Q: The target is the anti-sigma F factor antagonist from Bacillota: MELTANITGNILICRVKGELDHHTAEEFRTFVDYNMENNPVKHLLLDLTHLSFMDSSGIGALIGRYKKVSSTGGRVMVVNENKQVSRVFEVSGIYEIIKSYSSISKAINDI

The starting design is a 70-residue minibinder: SRLERIRRKFERIKRRVKNKEDLILALLSVYLLYMPEEEHDEVKSEMEKMKTADEMIAYLLKRLKEGFAQ

Predicted complex (target, then binder):
């Protein structure tokens, strides 16, 4: 799993490449939490374009970040076009709490 | 009411769930969203010890029922 972070305005943009599963979820949580805590950002945008797989461990990490960001009035947004990830989001109910976009610019423009 | 919102989530889940694996994912997601974070690690640890989907489903239903009961 590869992780990168960029900042645009008050938005932390985290790009996730590879798989977000039981083996990688803790690294993902630690990376996002560190960057949210150490930068002047309010919102989290997860760029999952290059994510090939997500399971229940990934969903748990995502929900945890949603609860943290929401507790301070921020939004969590995702960019994803992968059908496996979309199916996992639909089954888990993620779309009820996190809006998905086809691009980073669309997500930023919706804030 | 929080209980009524959670009940409505269950009804929506029932309509889109096709198999036991999907049901486990859906139930766990509801649990993680609505239950105290300090309980999350225990639930995950207990589920890792289970060998069948039926055990996991029964466990999650029990934990959700206990969490929403008095």
């Amino acid at each position: 799993m590869e992780l990168t972070a960029n900042i645009t305005g008050n938005i932390l943009i985290c790009r996730v490449k590879g798989e977000l599963d039981h083996h990688t979820a803790e690294e993902f949580r630690t990376f996002v939490d560190y960057n949210m805590e150490n930068n002047p950002v309010k919102h989290l945008l997860l760029d999952l374009t290059h994510l090939s797989f997500m399971d229940s461990s990934g969903i748990g990490a995502l929900i945890g970040r949603y609860k943290k960001v929401s507790s301070t009035g921020g939004r969590v947004m995702v960019v994803n076009e992968n059908k496996q990830v979309s199916r996992v989001f639909e089954v888990s109910g993620i779309y009820e709490i996190i809006k998905s976009y086809s691009s980073i610019s669309k997500a930023i423009n919706d804030i | 009411s929080r209980l009524e919102r959670i009940r409505r989530k269950f009804e929506r889940i029932k309509r889109r769930v096709k198999n036991k694996e999907d049901l486990i994912l859906a139930l766990l997601s509801v649990y993680l969203l609505y239950m105290p974070e300090e309980e999350h690690d225990e639930v995950k640890s207990e589920m890792e010890k289970m060998k069948t989907a039926d055990e996991m489903i029964a466990y999650l239903l029990k934990r959700l029922k206990e969490g929403f009961a008095q």

How does it sit?

A: The binder's second helix lays Leu25, Ala26, Ser29, Leu32 and Leu33 against a largely nonpolar target surface that includes Ile59, Ile63, Val88, Val91 and Ser92. Binder Lys9 and Arg12 form salt bridges with target Glu96, and binder Asp22 with target Arg87. All structures and binding effects here are predictions, and none of these binders has been made or tested.

Q: What does Arg16→Asn/Asp22→Glu do, in the first and second helices?

A: It is predicted to improve binding and becomes the reference. Arg16 hydrogen-bonds to the backbone of target Glu90 and Val91, whereas Asn16 bonds to target Arg87. Glu22 keeps the salt bridge to Arg87, and binder Lys18 now lies against that arginine despite their like charges. Neither substitution can be credited alone.

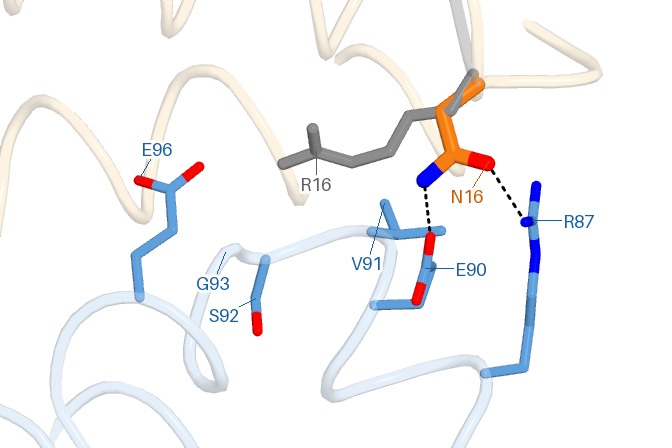
Arg16→Asn near target Arg87, Glu90 and Val91, with the old side chain gray, the new one orange and target residues blue. Here and below, any dashes link polar atoms that lie close in one sampled model; some don't hold up in repeat predictions, and the text doesn't count them.

Q: And Val17→Ile, in the loop after the first helix?

A: The calculation disfavors it. Valine grazes target Arg87 and Val91, and isoleucine grazes only Arg87, while binder Ile13 picks up Val91. These small changes do not explain the result.

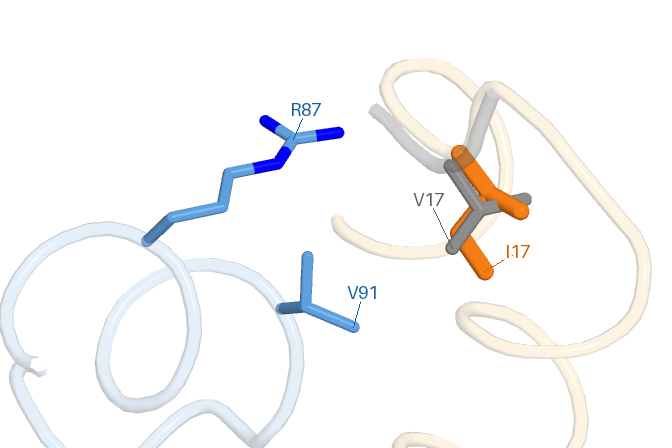
Val17→Ile beside target Arg87 and Val91.

Q: What about Leu25→Ala, in the second helix?

A: That is a predicted loss. Leucine lies against target Ser56, Ile59, Val88, Val91 and Ser92, while alanine reaches only Ser56 and Val88. A methyl group probably leaves too much of this patch uncovered.

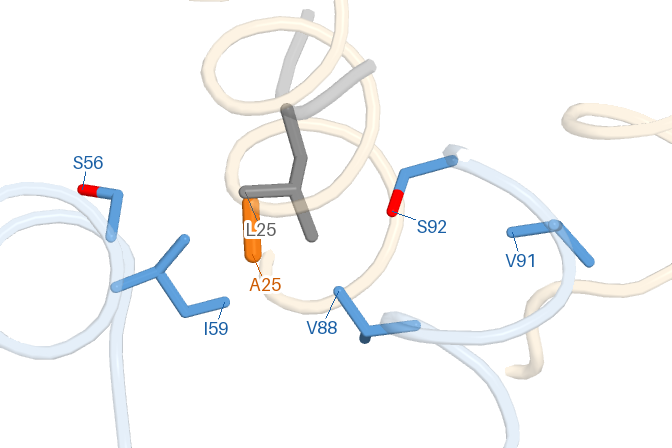
Leu25→Ala with target Ser56, Ile59, Val88, Val91 and Ser92.

Q: And Leu25→Thr?

A: The modelled interaction gets weaker. Threonine retains only target Ser56, and binder Ala26 loses target Val91. Short and partly polar, threonine seems a poor substitute for leucine's hydrophobic reach.

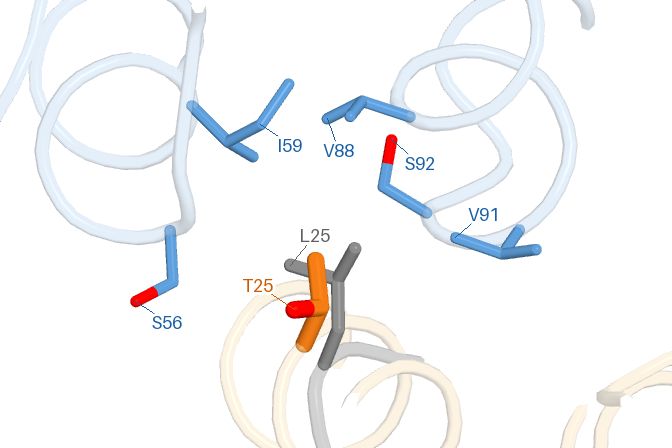
Leu25→Thr with target Ser56, Ile59 and Val88.

Q: How does Asn16→Lys/Val17→Ala/Glu22→Asp fare?

A: It is inferior by the score. Lys16 still touches target Glu90 but lacks asparagine's hydrogen bonds to target Arg87, and Ala17 has no lasting contact. Asp22 preserves the salt bridge, though binder Lys18 no longer rests on Arg87. Reduced contact around that arginine may be the cost.

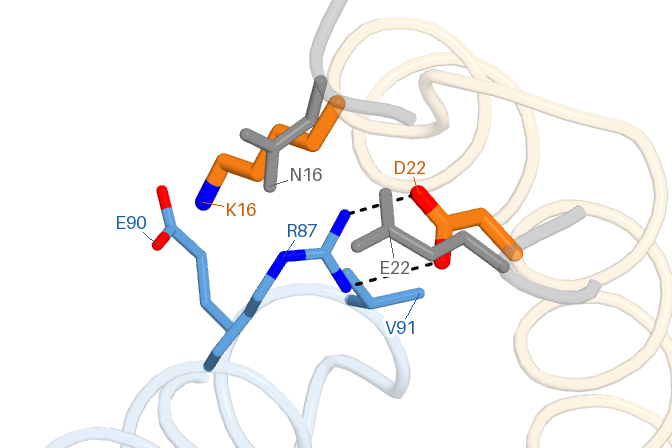
Glu22→Asp and Asn16→Lys near target Arg87, Glu90 and Val91.

Q: What happens with Leu28→Tyr/Ser29→Leu/Lys44→Ser, in the second and third helices?

A: There is a large predicted gain, making this the reference. Ser29 touches only target Ser92, but Leu29 also nestles against Ile59, Ile63, Phe89 and Ile94. Tyr28 rests on target Ser56, which leucine only brushed, and Ser44 hydrogen-bonds to it where lysine had no steady contact. Filling the hydrophobic pocket is a plausible cause, but three residues change and the binder also shifts position.

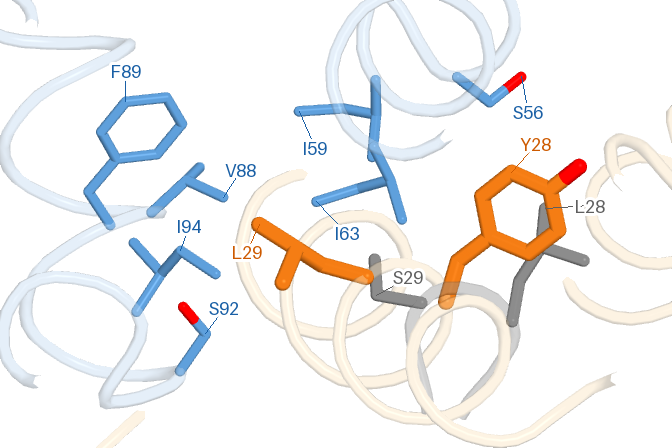
Ser29→Leu and Leu28→Tyr with target Ser56, Ile59, Ile63, Phe89 and Ile94.

Q: What does Val17→Ile/Glu22→Asp do on this reference?

A: The predicted binding is essentially unchanged, and the reference stays. Ile17 touches target Val91 as valine does. Asp22 gives up the salt bridge to target Arg87 and meets Val88, while binder Ile13 and Asn16 gain Val91. The bridge may be dispensable here, or the new contacts may offset its loss.

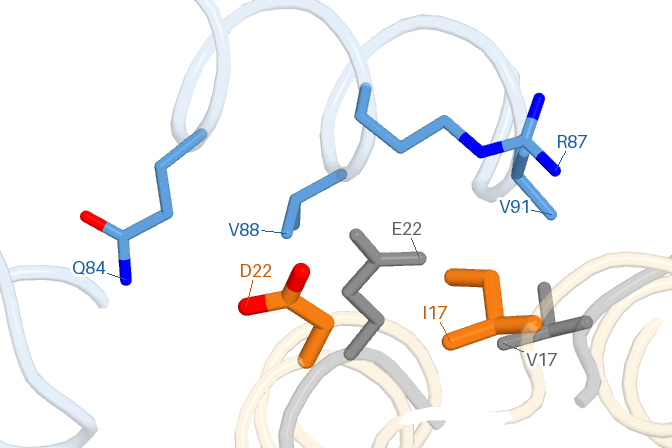
Glu22→Asp and Val17→Ile near target Arg87, Val88 and Val91.

Q: And Tyr28→Arg with Glu39→Trp, the latter in the loop after the second helix?

A: The pair is strongly disfavored by the calculation. Arg28 stays on target Ser56 and adds a hydrogen bond to its backbone, while neither residue at 39 holds a contact. However, binder Leu29 loses target Phe89, and binder Leu32 loses target Ile59. Loosened hydrophobic packing may outweigh the new bond.

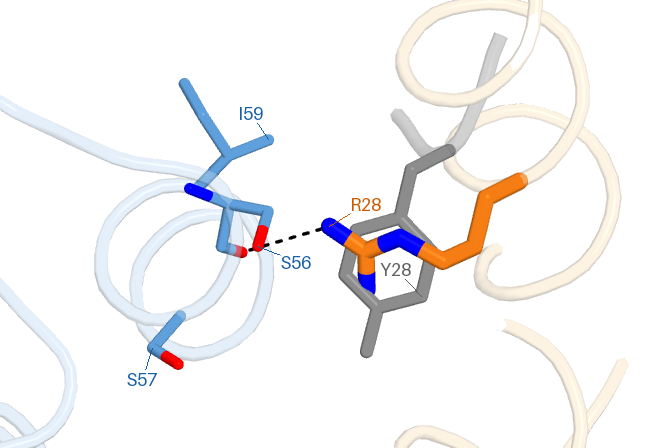
Tyr28→Arg beside target Ser56, Ser57 and Ile59.

Q: What about Arg7→Glu/Leu29→Ser/Ser44→Lys?

A: The modelled interaction gets much weaker. Position 7, in the first helix, has no steady contact either way, and Lys44 still hydrogen-bonds to target Ser56. Ser29, though, keeps only target Ser92 and abandons Ile59, Ile63, Phe89 and Ile94. The emptied pocket is the likeliest explanation.

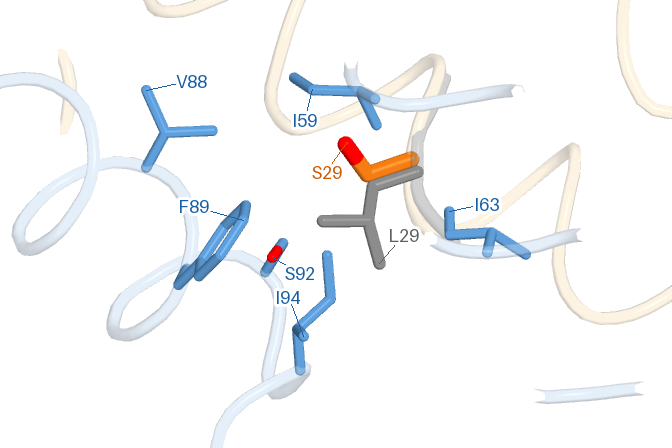
Leu29→Ser with target Ile59, Ile63, Phe89, Ser92 and Ile94.

Q: What comes of Leu60→Val, in the fourth helix?

A: The calculation favors it, and it is carried forward as the reference. Neither side chain has a lasting target contact. Elsewhere, binder Lys9 gains a hydrogen bond to the backbone of target Ser92, and binder Lys18 returns to target Arg87. The effect is presumably indirect, and the contacts do not show how it arises.

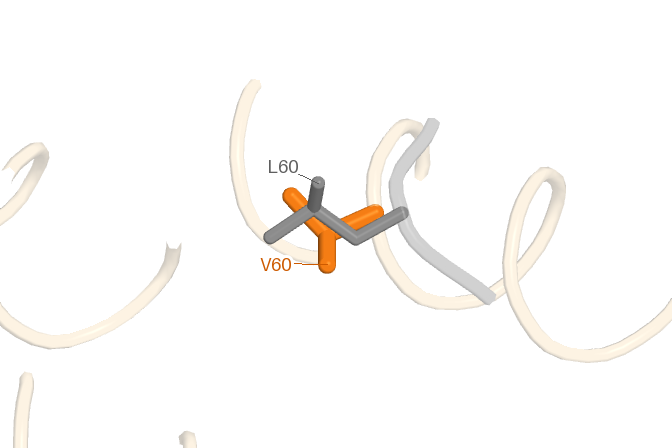
Leu60→Val, with no target residue close enough to be drawn.

Q: And Lys18→Leu/Ser44→Ala?

A: This mutant is predicted to impair binding. Leu18 stays against target Arg87 without the like charge, but Ala44 cannot make serine's hydrogen bond to target Ser56. Binder Glu37 also loses its salt bridge with target Arg29. Those polar losses may exceed any relief from repulsion.

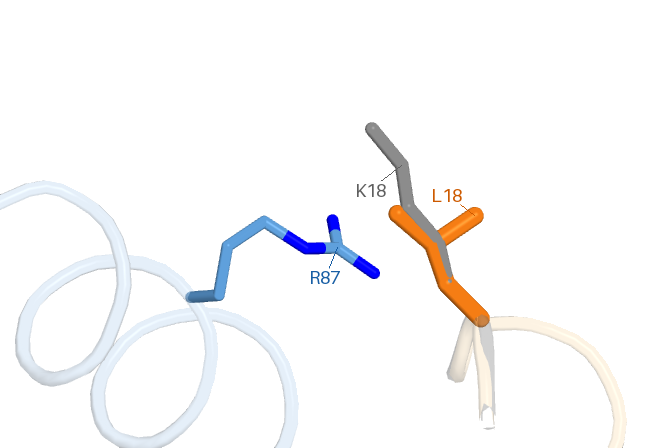
Lys18→Leu beside target Arg87.

Q: How about Leu32→Thr/Ser44→Tyr?

A: It is far inferior by the score. Thr32 keeps target Ile63 and the backbone hydrogen bond to Lys67, but loses Ile59. Tyr44 leans on target Ser56 without serine's hydrogen bond, and binder Asp41 loses its bond to target Ser57. Both reduced hydrophobic cover and the missing bonds could contribute.

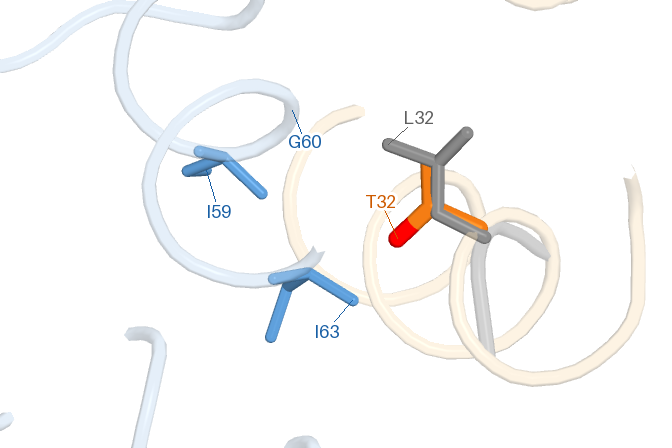
Leu32→Thr near target Ile59, Gly60 and Ile63.

Q: What does Leu25→Asn/Asp41→Pro give?

A: A large predicted loss. Leu25 covers target Asp55, Ser56 and Val88, whereas Asn25 puts a polar amide against Ile59 and Val88, probably a poor match. In the loop before the third helix, Pro41 loses aspartate's contacts with target Ser56 and Ser57, including the hydrogen bond. Their shares of the loss cannot be separated.

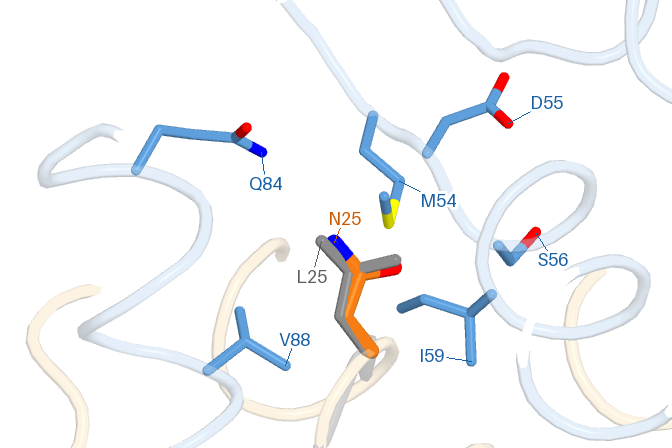
Leu25→Asn among target Asp55, Ser56, Ile59 and Val88.

Q: And Lys18→Leu/Glu22→Ala/Ser44→Met?

A: Binding is predicted to be greatly impaired. Ala22 loses the salt bridge to target Arg87, and Leu18 only skims that residue. Met44 touches target Ser56 without a hydrogen bond, although binder His40 supplies one. Letting go of Arg87 from both positions may matter.

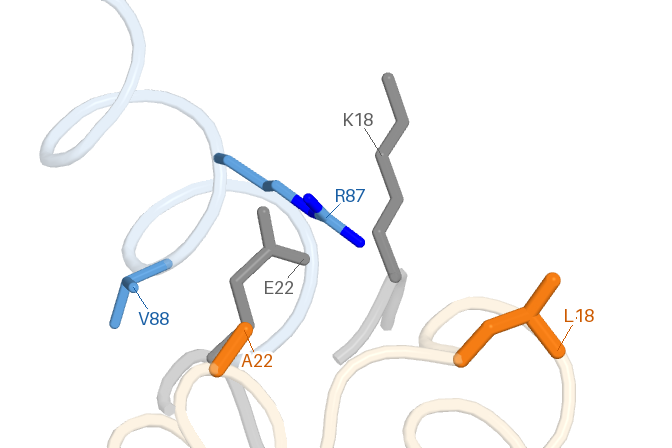
Glu22→Ala and Lys18→Leu near target Arg87 and Val88.

Q: How does Leu33→Met/Tyr34→Leu/Ser44→Pro compare?

A: It is disfavored by the calculation. Met33 adds target Tyr66 and Ile97 to leucine's Ile63 and Ile94, while Leu34 loses tyrosine's faint touch on target Lys67. Pro44 cannot donate a hydrogen bond to target Ser56 and may distort its helix. Binder Ile13 and Ala26 also leave target Ser92, so methionine's wider reach cannot be judged alone.

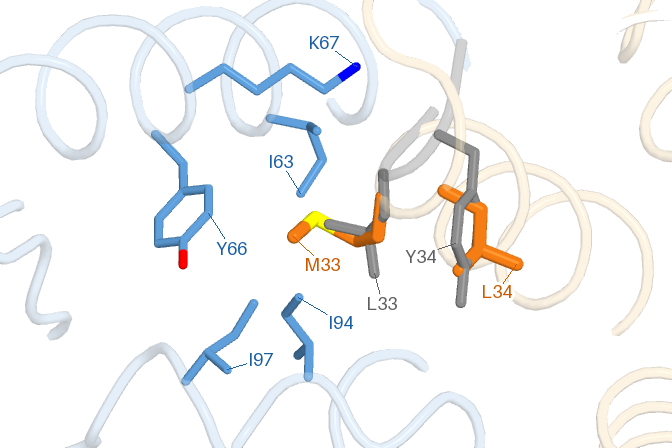
Leu33→Met and Tyr34→Leu near target Ile63, Tyr66, Lys67, Ile94 and Ile97.

Q: What about Tyr28→Leu?

A: The score is about level, so tyrosine stays. Leu28 keeps target Ser56 and adds Ile59, which binder Leu32 gives up. The aromatic ring appears unnecessary, suggesting that the earlier large gain owes more to Leu29 or Ser44.

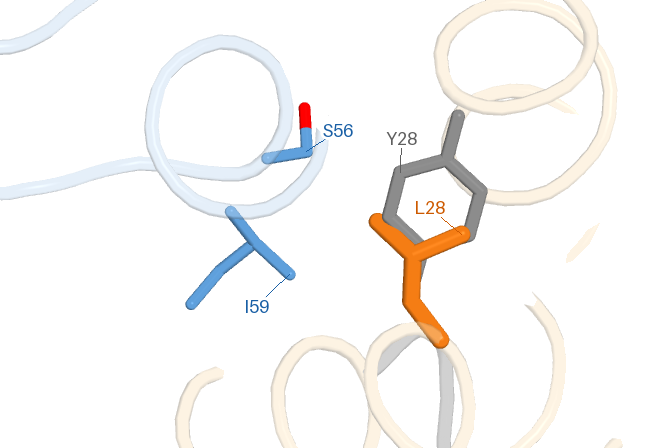
Tyr28→Leu beside target Ser56 and Ile59.

Q: And Glu22→Met/Leu32→Ala/Glu37→Asp?

A: The modelled interaction weakens. Met22 lies against target Arg87 and Val88 but cannot form a salt bridge, and Ala32 loses target Ile59. The shorter Asp37 keeps the bridge to target Arg65 but loses Arg29 and Gly60. Any of these could contribute.

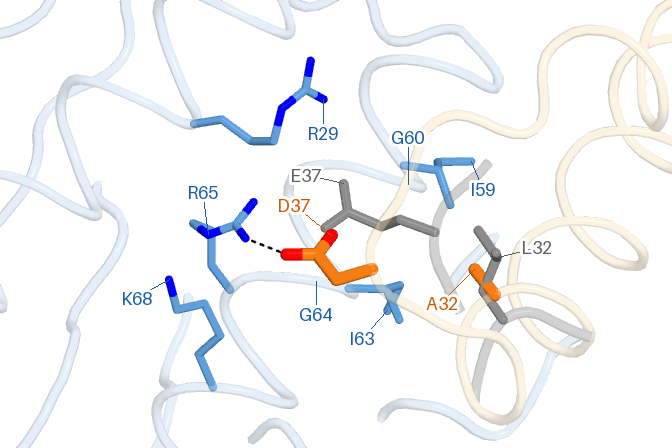
Glu37→Asp and Leu32→Ala near target Arg29, Ile59, Ile63 and Arg65.

Q: Which design is best overall?

A: The one carrying Arg16→Asn/Asp22→Glu/Leu28→Tyr/Ser29→Leu/Lys44→Ser/Leu60→Val. It is far superior to the start by the score, and its interface is predicted with confidence.

Its sequence is: SRLERIRRKFERIKRNVKNKEELILALYLVYLLYMPEEEHDEVSSEMEKMKTADEMIAYVLKRLKEGFAQ

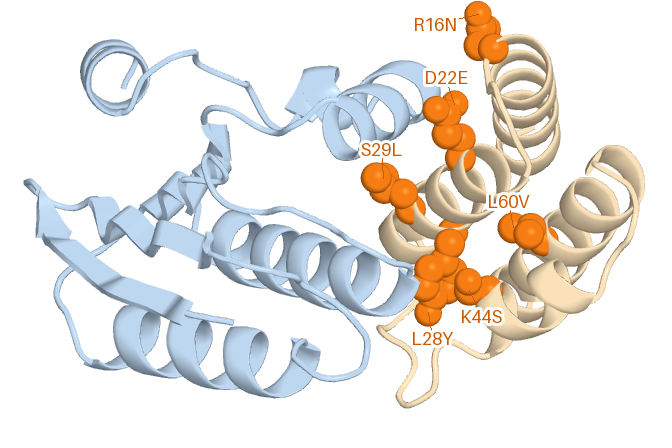
The final complex, with the target pale blue, the binder pale orange and side chains that differ from the start as orange spheres.

Q: What does this target want from a binder?

A: The predictions favor a helix with leucine-sized hydrophobic side chains at binder positions 25, 29, 32 and 33, covering target Val88, Ile59, Ile63, Phe89 and Ile94. Evidence is most direct for Leu25, while the case for Leu29 and Leu32 rests on combined substitutions. Position 28 accepts tyrosine or leucine.

Around that core, they favor polar partners: binder Asn16 and Glu22 for target Arg87, binder Glu37 for target Arg29 and Arg65, and binder Asp41 and Ser44 for target Ser57 and Ser56. None is tested alone, and aspartate at 22 is tolerated in one combination, but every mutant replacing Ser44 scores lower. Away from the interface, valine is favored over leucine at binder position 60.

The predictions argue against small or polar residues in the hydrophobic core, and against accepting an extra contact at the edge when the central packing loosens.